Trials of a minibinder against the sulfur carrier protein ThiS

The target was ThiS from Pseudomonadota, a small sulfur carrier protein of thiamine biosynthesis. The binder was a helical miniprotein of 83 residues. All structures and outcomes described here were computed, with binding inferred from models of the complex, and nothing was measured.

Target sequence: MPKTEGGGNKLKTENTINIEINTTPFQVAKQSTVESALTEFNAKPPYAVLLNEQFLPNSLYPRTRLTEGDKLEVISAIQGG

Starting binder: MSEDEKELENLIGYLIDLLVKYKRQIKKDPGNEKAKNKYKAVRELIPLAIEAMAEGVSPEELFKSLDEEHKEIYKKYEEKYYN

Predicted structure:
Amino acid sequence: MPKTEGGGNKLKTENTINIEINTTPFQVAKQSTVESALTEFNAKPPYAVLLNEQFLPNSLYPRTRLTEGDKLEVISAIQGG
Amino acid sequence: MSEDEKELENLIGYLIDLLVKYKRQIKKDPGNEKAKNKYKAVRELIPLAIEAMAEGVSPEELFKSLDEEHKEIYKKYEEKYYN
Repeated sequence: MPKTEGGGNKLKTENTINIEINTTPFQVAKQSTVESALTEFNAKPPYAVLLNEQFLPNSLYPRTRLTEGDKLEVISAIQGG
Repeated sequence: MSEDEKELENLIGYLIDLLVKYKRQIKKDPGNEKAKNKYKAVRELIPLAIEAMAEGVSPEELFKSLDEEHKEIYKKYEEKYYN
């Protein structure tokens, strides 16, 4: 009986969700947190975040998981030109 | 988190609630110039509060630095916070 190391059909799962960050479509892995999404977006501190039009305190970023269709808004203290 | 940081975070949350409120008013009535002006003023104040919190500026020092329109918004926050 052959042993497979994940098999040839075990492709990297594209378990992604579609969100918006600052009105721009953005794709993140399923189970992503707000914190990981901000890192992928390359958000530059300091900033404040809204999730679905609600203020999200900084302490909640690492434990707030995103879902399909979520709308994240990042408000930066300094907006480049 | 210091007491000053907590107060500035509370201020930011209040301003964001206002931002959302005025955004919705403008959506319902795009000709509402008063709501547009208030939205603009709140949108300007939010980054100042974020910067103050990041720089360790006290709420009192932030207030002193504000122009009159932003001071009026801050005063309304204080009225809600005290009540």

The site on the target was built around the strand residues Ala48, Val49, Leu50, Glu73 and Ile75. Around them lay the loop residues Pro46, Tyr47, Glu53, Phe55, Pro57, Ser76, Ala77 and Gly80, and the helical residue Asn58. Much of this surface was nonpolar, with the two glutamates supplying negative charge.

The starting binder met the site with two helices. On helix 1, Glu9, Ile12 and Ile16 lay against target Phe55, and Ile16 also reached target Leu50. Further along, Val20 rested on target Glu53, with which Arg24 formed a salt bridge. On helix 2, Ile46 met target Ile75, Pro47 met target Ala77, Ala54 met target Pro46, and Ile50 spanned target Pro46, Tyr47, Ala48, Ile75 and Ala77. Each trial made one swap in the parent sequence, meaning the best design up to that point, and was compared with it.

Trial 1. G13S, in helix 1, was predicted to bind much worse. The binder's Gly13 had only grazed target Phe55, whereas serine pressed against the ring. Glycine has no side chain and lets a helix approach its partner closely, so even a small addition may have crowded the phenylalanine, here with a hydroxyl poorly suited to a nonpolar surface. Gly13 was kept.

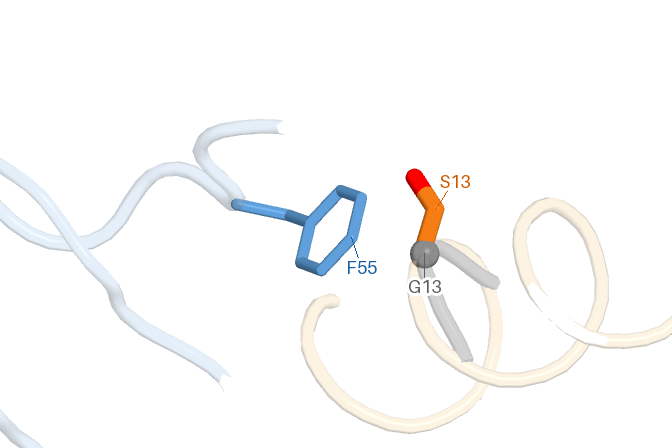
The G13S swap beside target Phe55, with the old residue in gray, the new side chain in orange and the target's residues in blue. Throughout, dashed lines are the polar contacts of just the one model drawn; the text follows the consensus of the predictions, so the two can differ.

Trial 2. I16K, one turn further along helix 1, gave a large predicted loss. The binder's Ile16 had lain across target Leu50 and Phe55, matching a hydrophobic side chain to a hydrophobic patch. With lysine, the binder could not be placed reliably on the target, so there were no new contacts to read. The cost of burying a charge between leucine and phenylalanine was a likely cause, and isoleucine stayed.

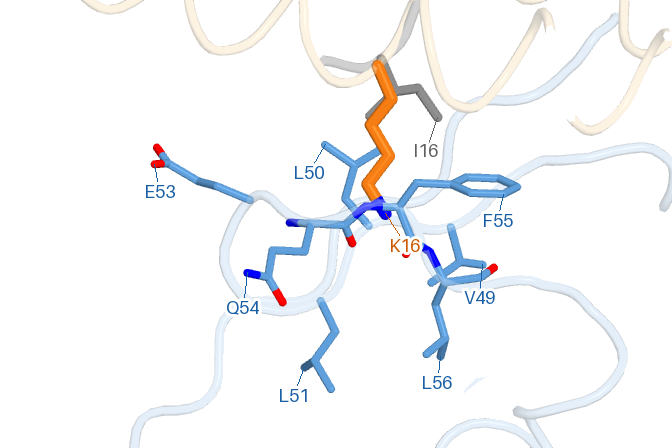
The I16K variant laid onto the parent's pose, near target Leu50, Glu53 and Phe55.

Trial 3. P47I, in helix 2, was predicted to bind better. The binder's Pro47 had contacted target Ala77, and isoleucine held that contact while extending to target Ser76. A side chain that projects further may have covered this loop more fully. Proline also lacks the backbone amide hydrogen used in helical hydrogen bonding, so replacing it could have helped helix 2 itself. The swap was carried forward into the parent sequence.

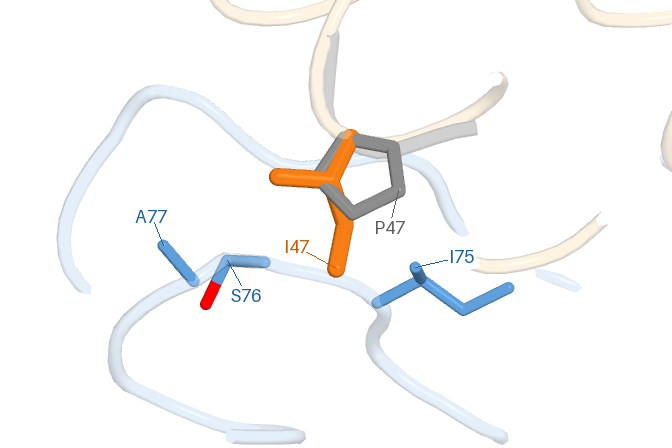
The P47I swap next to target Ile75, Ser76 and Ala77.

Trial 4. With K71E, in helix 4, predicted binding was sharply reduced. The binder's Lys71 had made no persistent contact with the target, yet the glutamate variant had no dependable binding pose. The contacts did not explain this. Reversing the charge might have disturbed the binder's own fold, or made it less compatible with an acidic site. The parent sequence retained Lys71.

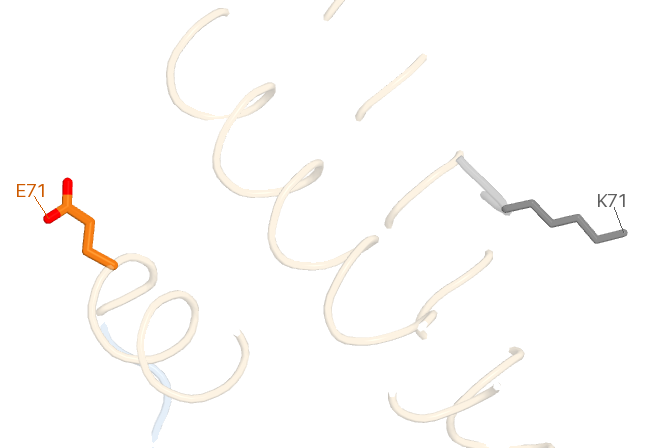
The K71E variant laid onto the parent's pose, with no target residue close enough to be drawn.

Trial 5. I47K, in helix 2, left predicted binding essentially unchanged. The binder's Ile47 had touched target Ser76 and Ala77, while lysine lay along target Ile75 and Ala77. The methylene groups of lysine can supply a nonpolar surface while its charged tip points toward water. That would fit a partly exposed position where reach, or simply the absence of proline, mattered more than the exact side chain. With no advantage to lysine, Ile47 remained.

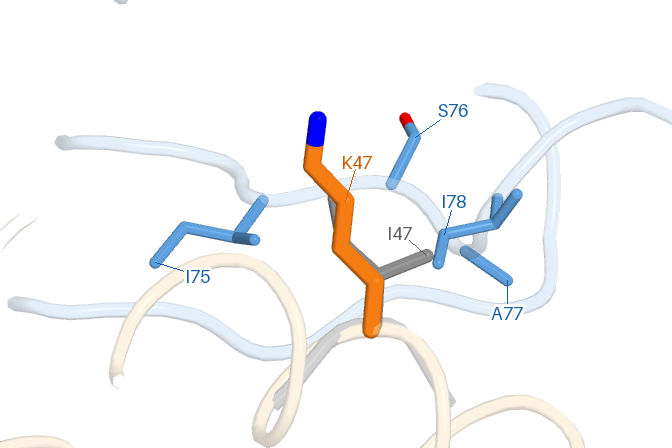
The I47K swap alongside target Ile75, Ser76, Ala77 and Ile78.

Trial 6. The E9I variant, changed near the start of helix 1, was expected to be a far weaker binder. Both the binder's original Glu9 and the new isoleucine leaned on target Phe55, so the contacts offered no clear reason. A hydrophobic residue might seem the natural partner for an aromatic ring, but the flexibility or the carboxylate of glutamate may have suited this spot better. The swap was dropped.

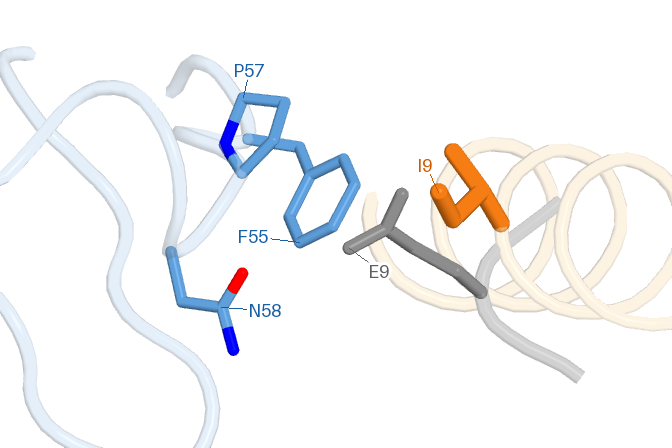
The E9I swap near target Phe55, Pro57 and Asn58.

Trial 7. I50W, in helix 2, produced a large predicted loss. In the parent sequence, the binder's Ile50 sat against target Pro46, Tyr47 and Ala48. The tryptophan variant did not settle into a trustworthy arrangement with the target. Its rigid indole is much bulkier than isoleucine and probably could not fit against this stretch without pushing helix 2 away. Isoleucine was retained.

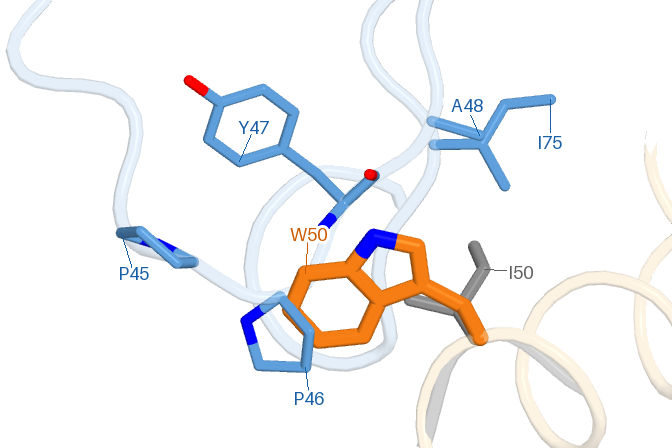
The I50W variant laid onto the parent's pose, by target Pro46, Tyr47, Ala48 and Ile75.

Trial 8. V20Y, in helix 1, was predicted to bind far worse. The binder's Val20 had rested on target Glu53. Tyrosine kept that contact, reached target Leu50 and formed a hydrogen bond to target Glu73. Elsewhere, however, the parent's salt bridge from binder Lys23 to Glu73 disappeared, as did the contact between binder Ile46 and target Ile75. The large ring seemed to have won its interactions at the expense of more useful ones, and Val20 stayed.

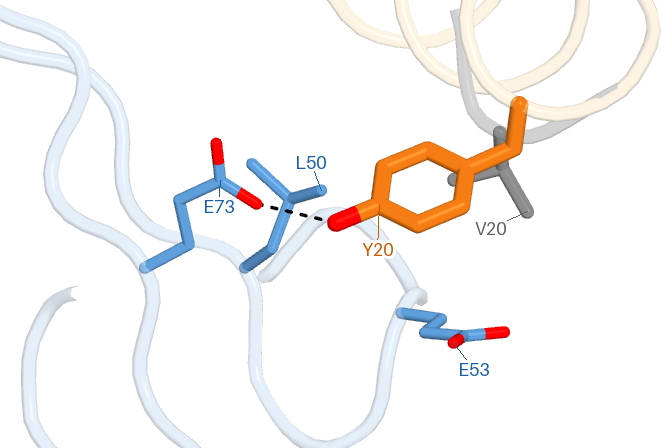
The V20Y swap among target Leu50, Glu53 and Glu73.

Trial 9. For G13F, in helix 1, predicted binding was greatly reduced. Where the binder's Gly13 had just brushed target Phe55, the new ring lay against both Phe55 and target Pro57. Aromatic rings often pair well with each other and with proline, but a small polar residue and a large nonpolar one had now both fared badly here. Lack of room was the simplest inference that covered both, and glycine was kept.

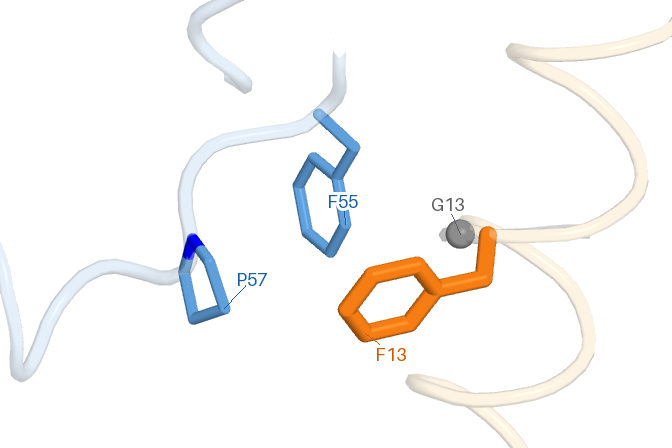
The G13F swap beside target Phe55 and Pro57.

Trial 10. V20K, in helix 1, led to a large predicted loss. The binder's Val20 had lain against target Glu53, so a lysine there might have offered a salt bridge. Instead the modelling yielded no convincing complex, and no such pairing could be established. As with tyrosine, the side chain may have been too long for the space, and it added a positive charge close to the binder's own Lys23 and Arg24. The swap was not adopted.

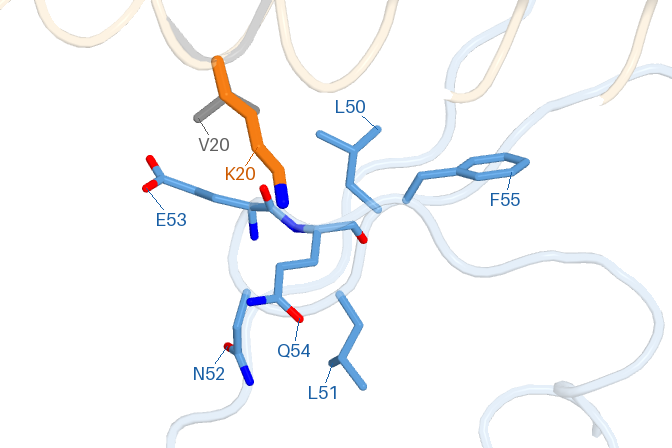
The V20K variant laid onto the parent's pose, near target Leu50, Asn52, Glu53 and Phe55.

Trial 11. V20I, at the same position, was also expected to make a much weaker binder. Isoleucine preserved the contact that the binder's valine had with target Glu53 and added one with target Leu50. Those contacts alone did not account for so large an effect from one extra methylene group. Still, tyrosine, lysine and isoleucine are all larger than valine, which suggested a tight size limit. Val20 remained in the parent sequence.

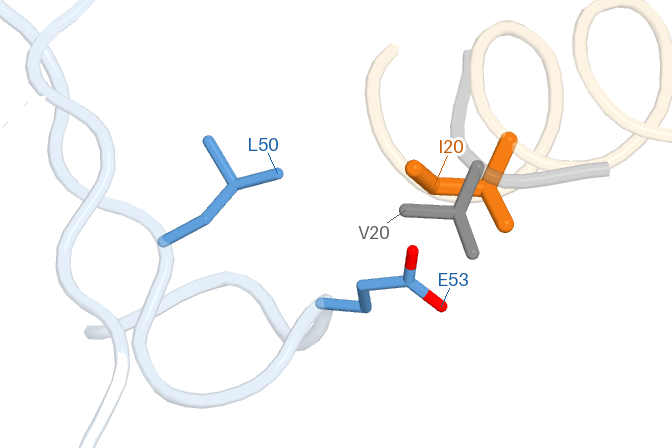
The V20I swap next to target Leu50 and Glu53.

Trial 12. After Y39I, in helix 2, predicted binding was about the same. The binder's Tyr39 had made only glancing contact with target Glu73, and the shorter isoleucine had no lasting contact with the target at all. The ring and its hydroxyl apparently contributed little at this margin of the interface. The parent sequence kept its tyrosine.

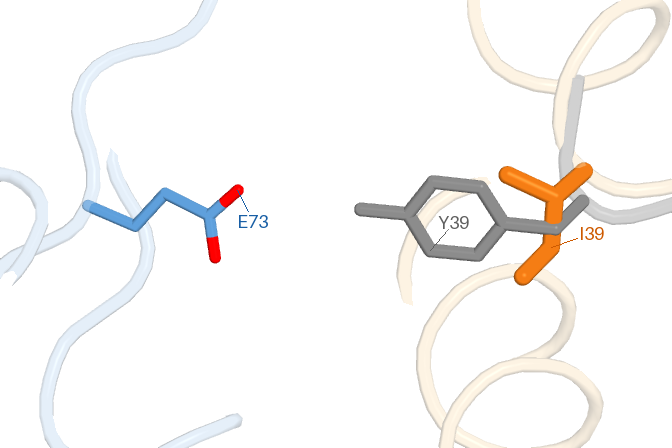
The E73 region of the target, represented by Glu73, with the binder's Y39I swap.

Trial 13. E9Y, in helix 1, was predicted to bind much worse. The binder's Glu9 had contacted target Phe55, and tyrosine covered both Phe55 and target Pro57. As with isoleucine, more nonpolar surface did not help, and the contacts left the loss unexplained. Both swaps removed a carboxylate, which hinted that the acidic group itself was useful. Glu9 was retained.

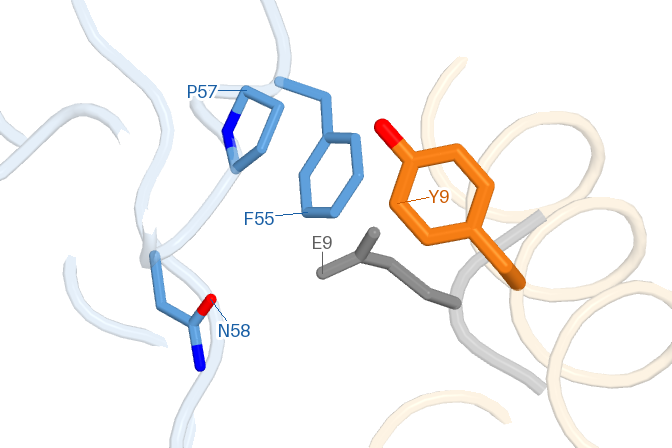
The E9Y swap by target Phe55, Pro57 and Asn58.

Trial 14. R43D, in helix 2, gave a predicted loss. The binder's Arg43 had lightly touched target Ile75, Ser76, Gly80 and Gly81, and the short aspartate kept no steady hold on any of them. Elsewhere, binder Glu9 gained a hydrogen bond to the backbone of target Asn58, and binder Ile16 reached target Ile75, but these did not compensate. Arginine's length or positive charge may have mattered more than its light contacts implied, and it stayed.

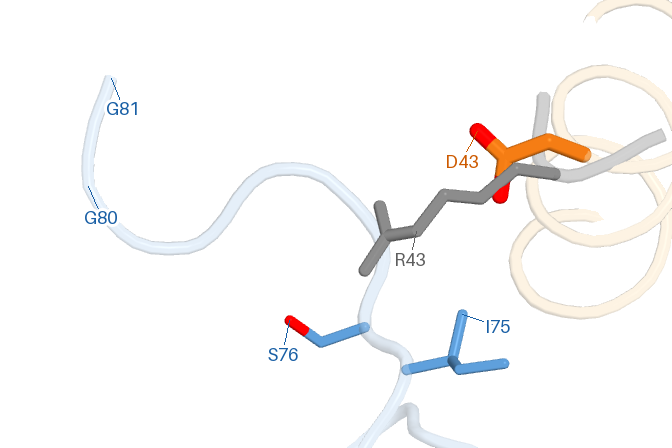
The R43D swap near target Ile75, Ser76, Gly80 and Gly81.

Trial 15. With I50V, in helix 2, predicted binding was improved. Valine met the same target residues as the binder's Ile50 had, namely Pro46, Tyr47 and Ala48, and binder Ile47 gained a contact with target Ile75. Removing one methylene group while keeping a branched, nonpolar side chain may have let helix 2 sit more snugly. That reading also fitted the large predicted loss with tryptophan. The swap was carried forward, so the parent sequence now held P47I/I50V.

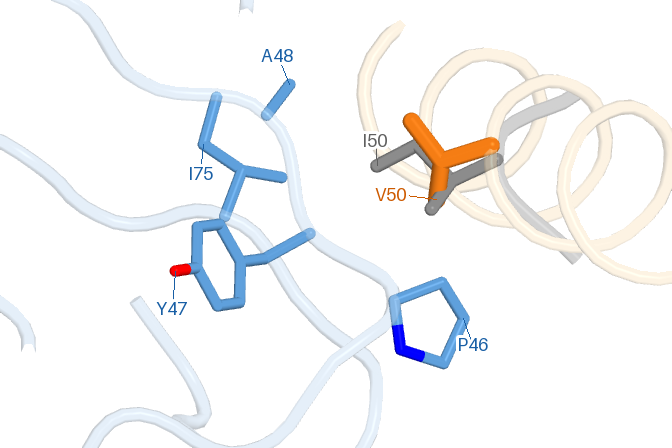
The I50V swap against target Pro46, Tyr47, Ala48 and Ile75.

Trial 16. V57I, in a loop of the binder, made no appreciable difference to predicted binding. Neither valine nor isoleucine was in regular contact with the target. The same small enlargement that had been costly at binder position 20 was tolerated here, presumably because it lay outside the interface. Val57 was left in place.

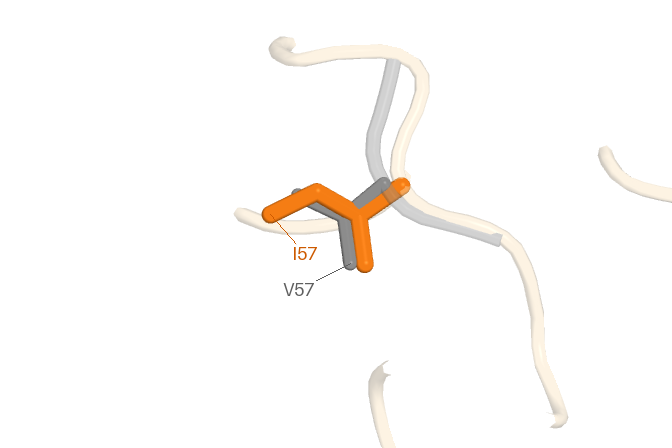
The V57I swap, with no target residue near enough to be drawn.

Trial 17. The R43S variant, changed in helix 2, was expected to be a far weaker binder. In the current parent sequence, the binder's Arg43 rested on target Ile75. Serine lost that contact, and the binder shifted on the target. Binder Leu19 now met target Ile75, and binder Ile47 moved onto target Pro46 and Tyr47. Meanwhile, binder Glu9 left target Phe55, and binder Val50 and Ala54 both left target Pro46. Together with the aspartate result, this suggested that the long, basic side chain helped hold the binder in register. Arg43 was kept.

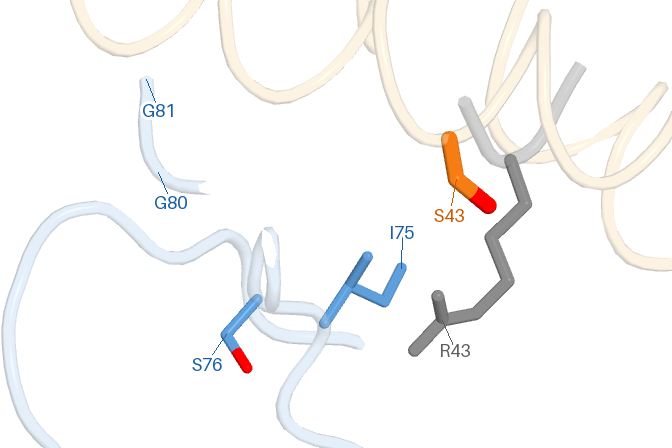
The R43S swap near target Ile75, Ser76, Gly80 and Gly81.

Trial 18. E9K, in helix 1, brought a large predicted loss. The binder's Glu9 had lain against target Phe55, while the lysine variant could not be positioned with any certainty. Lysine is long and flexible like glutamate, so those properties were evidently not enough. The predicted losses with isoleucine, tyrosine and lysine together pointed toward a need for the carboxylate, although its role remained unclear. Glutamate stayed.

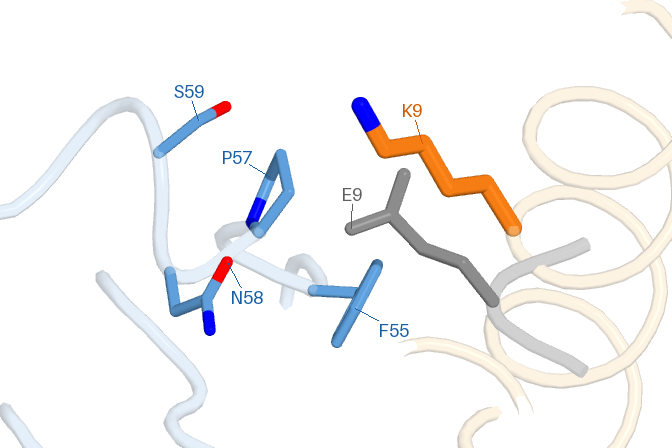
The E9K variant laid onto the parent's pose, close to target Phe55, Pro57, Asn58 and Ser59.

Trial 19. I16E, in helix 1, was predicted to bind far worse. Glutamate still lay against target Leu50 and Phe55, as the binder's Ile16 had, but binder Glu9 lost its contact with Phe55. A carboxylate on this hydrophobic patch would have to shed water without finding a compensating partner. Since lysine had also fared badly, the position appeared to reject charge of either sign. The parent sequence was unchanged.

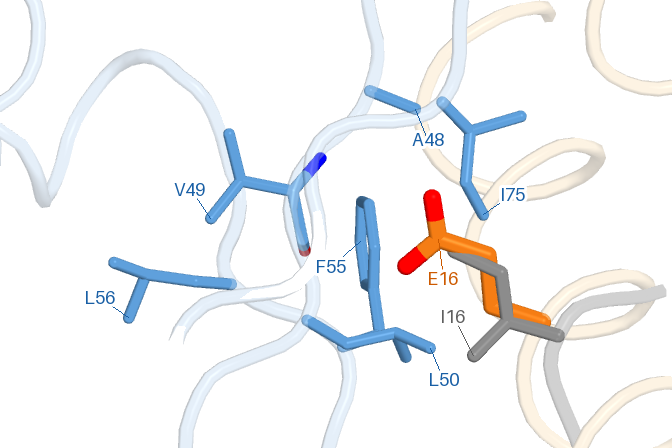
The I16E swap by target Ala48, Leu50, Phe55 and Ile75.

The best design overall was P47I/I50V, with both swaps in helix 2. It was predicted to bind far better than the starting binder, and its interface was modelled with confidence.

Final binder: MSEDEKELENLIGYLIDLLVKYKRQIKKDPGNEKAKNKYKAVRELIILAVEAMAEGVSPEELFKSLDEEHKEIYKKYEEKYYN

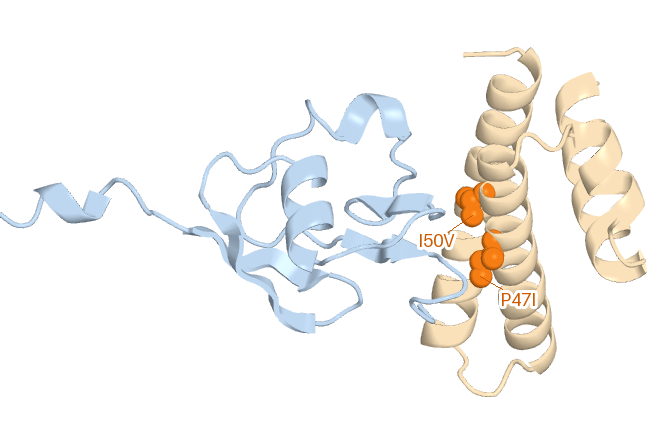
The final complex, with the target in pale blue, the binder in pale orange and the side chains that differ from the start as orange spheres.

On helix 1, the predictions favored a close fit around target Phe55 and Leu50. Binder Ile16 supplied the hydrophobic side chain for that patch, with Ile12 and Glu9 also against Phe55. Position 9 did best as glutamate, position 13 as glycine and position 20 as a compact valine. In the final model, binder Lys23 and Arg24 formed salt bridges with target Glu73 and Glu53, respectively. Neither these basic residues nor Ile12 were swapped, so their importance rested on the modelled contacts alone.

On helix 2, the predictions favored a small, branched, nonpolar residue at position 50, against target Pro46, Tyr47 and Ala48. Position 47 did better with isoleucine than with proline along target Ile75, Ser76 and Ala77, and it tolerated lysine. Position 43 preferred the long arginine on target Ile75. Binder Ile46 on Ile75 and Ala54 on Pro46, both untested, completed this face.

The swaps to avoid, on these predictions, were added bulk at binder positions 13, 20 and 50, a charge at 16, loss of the glutamate at 9, a short side chain at 43, and charge reversal at 71, distant though it was. Extra contacts often came with worse predicted binding, and the models favored side chains sized to let both helices lie close to the target.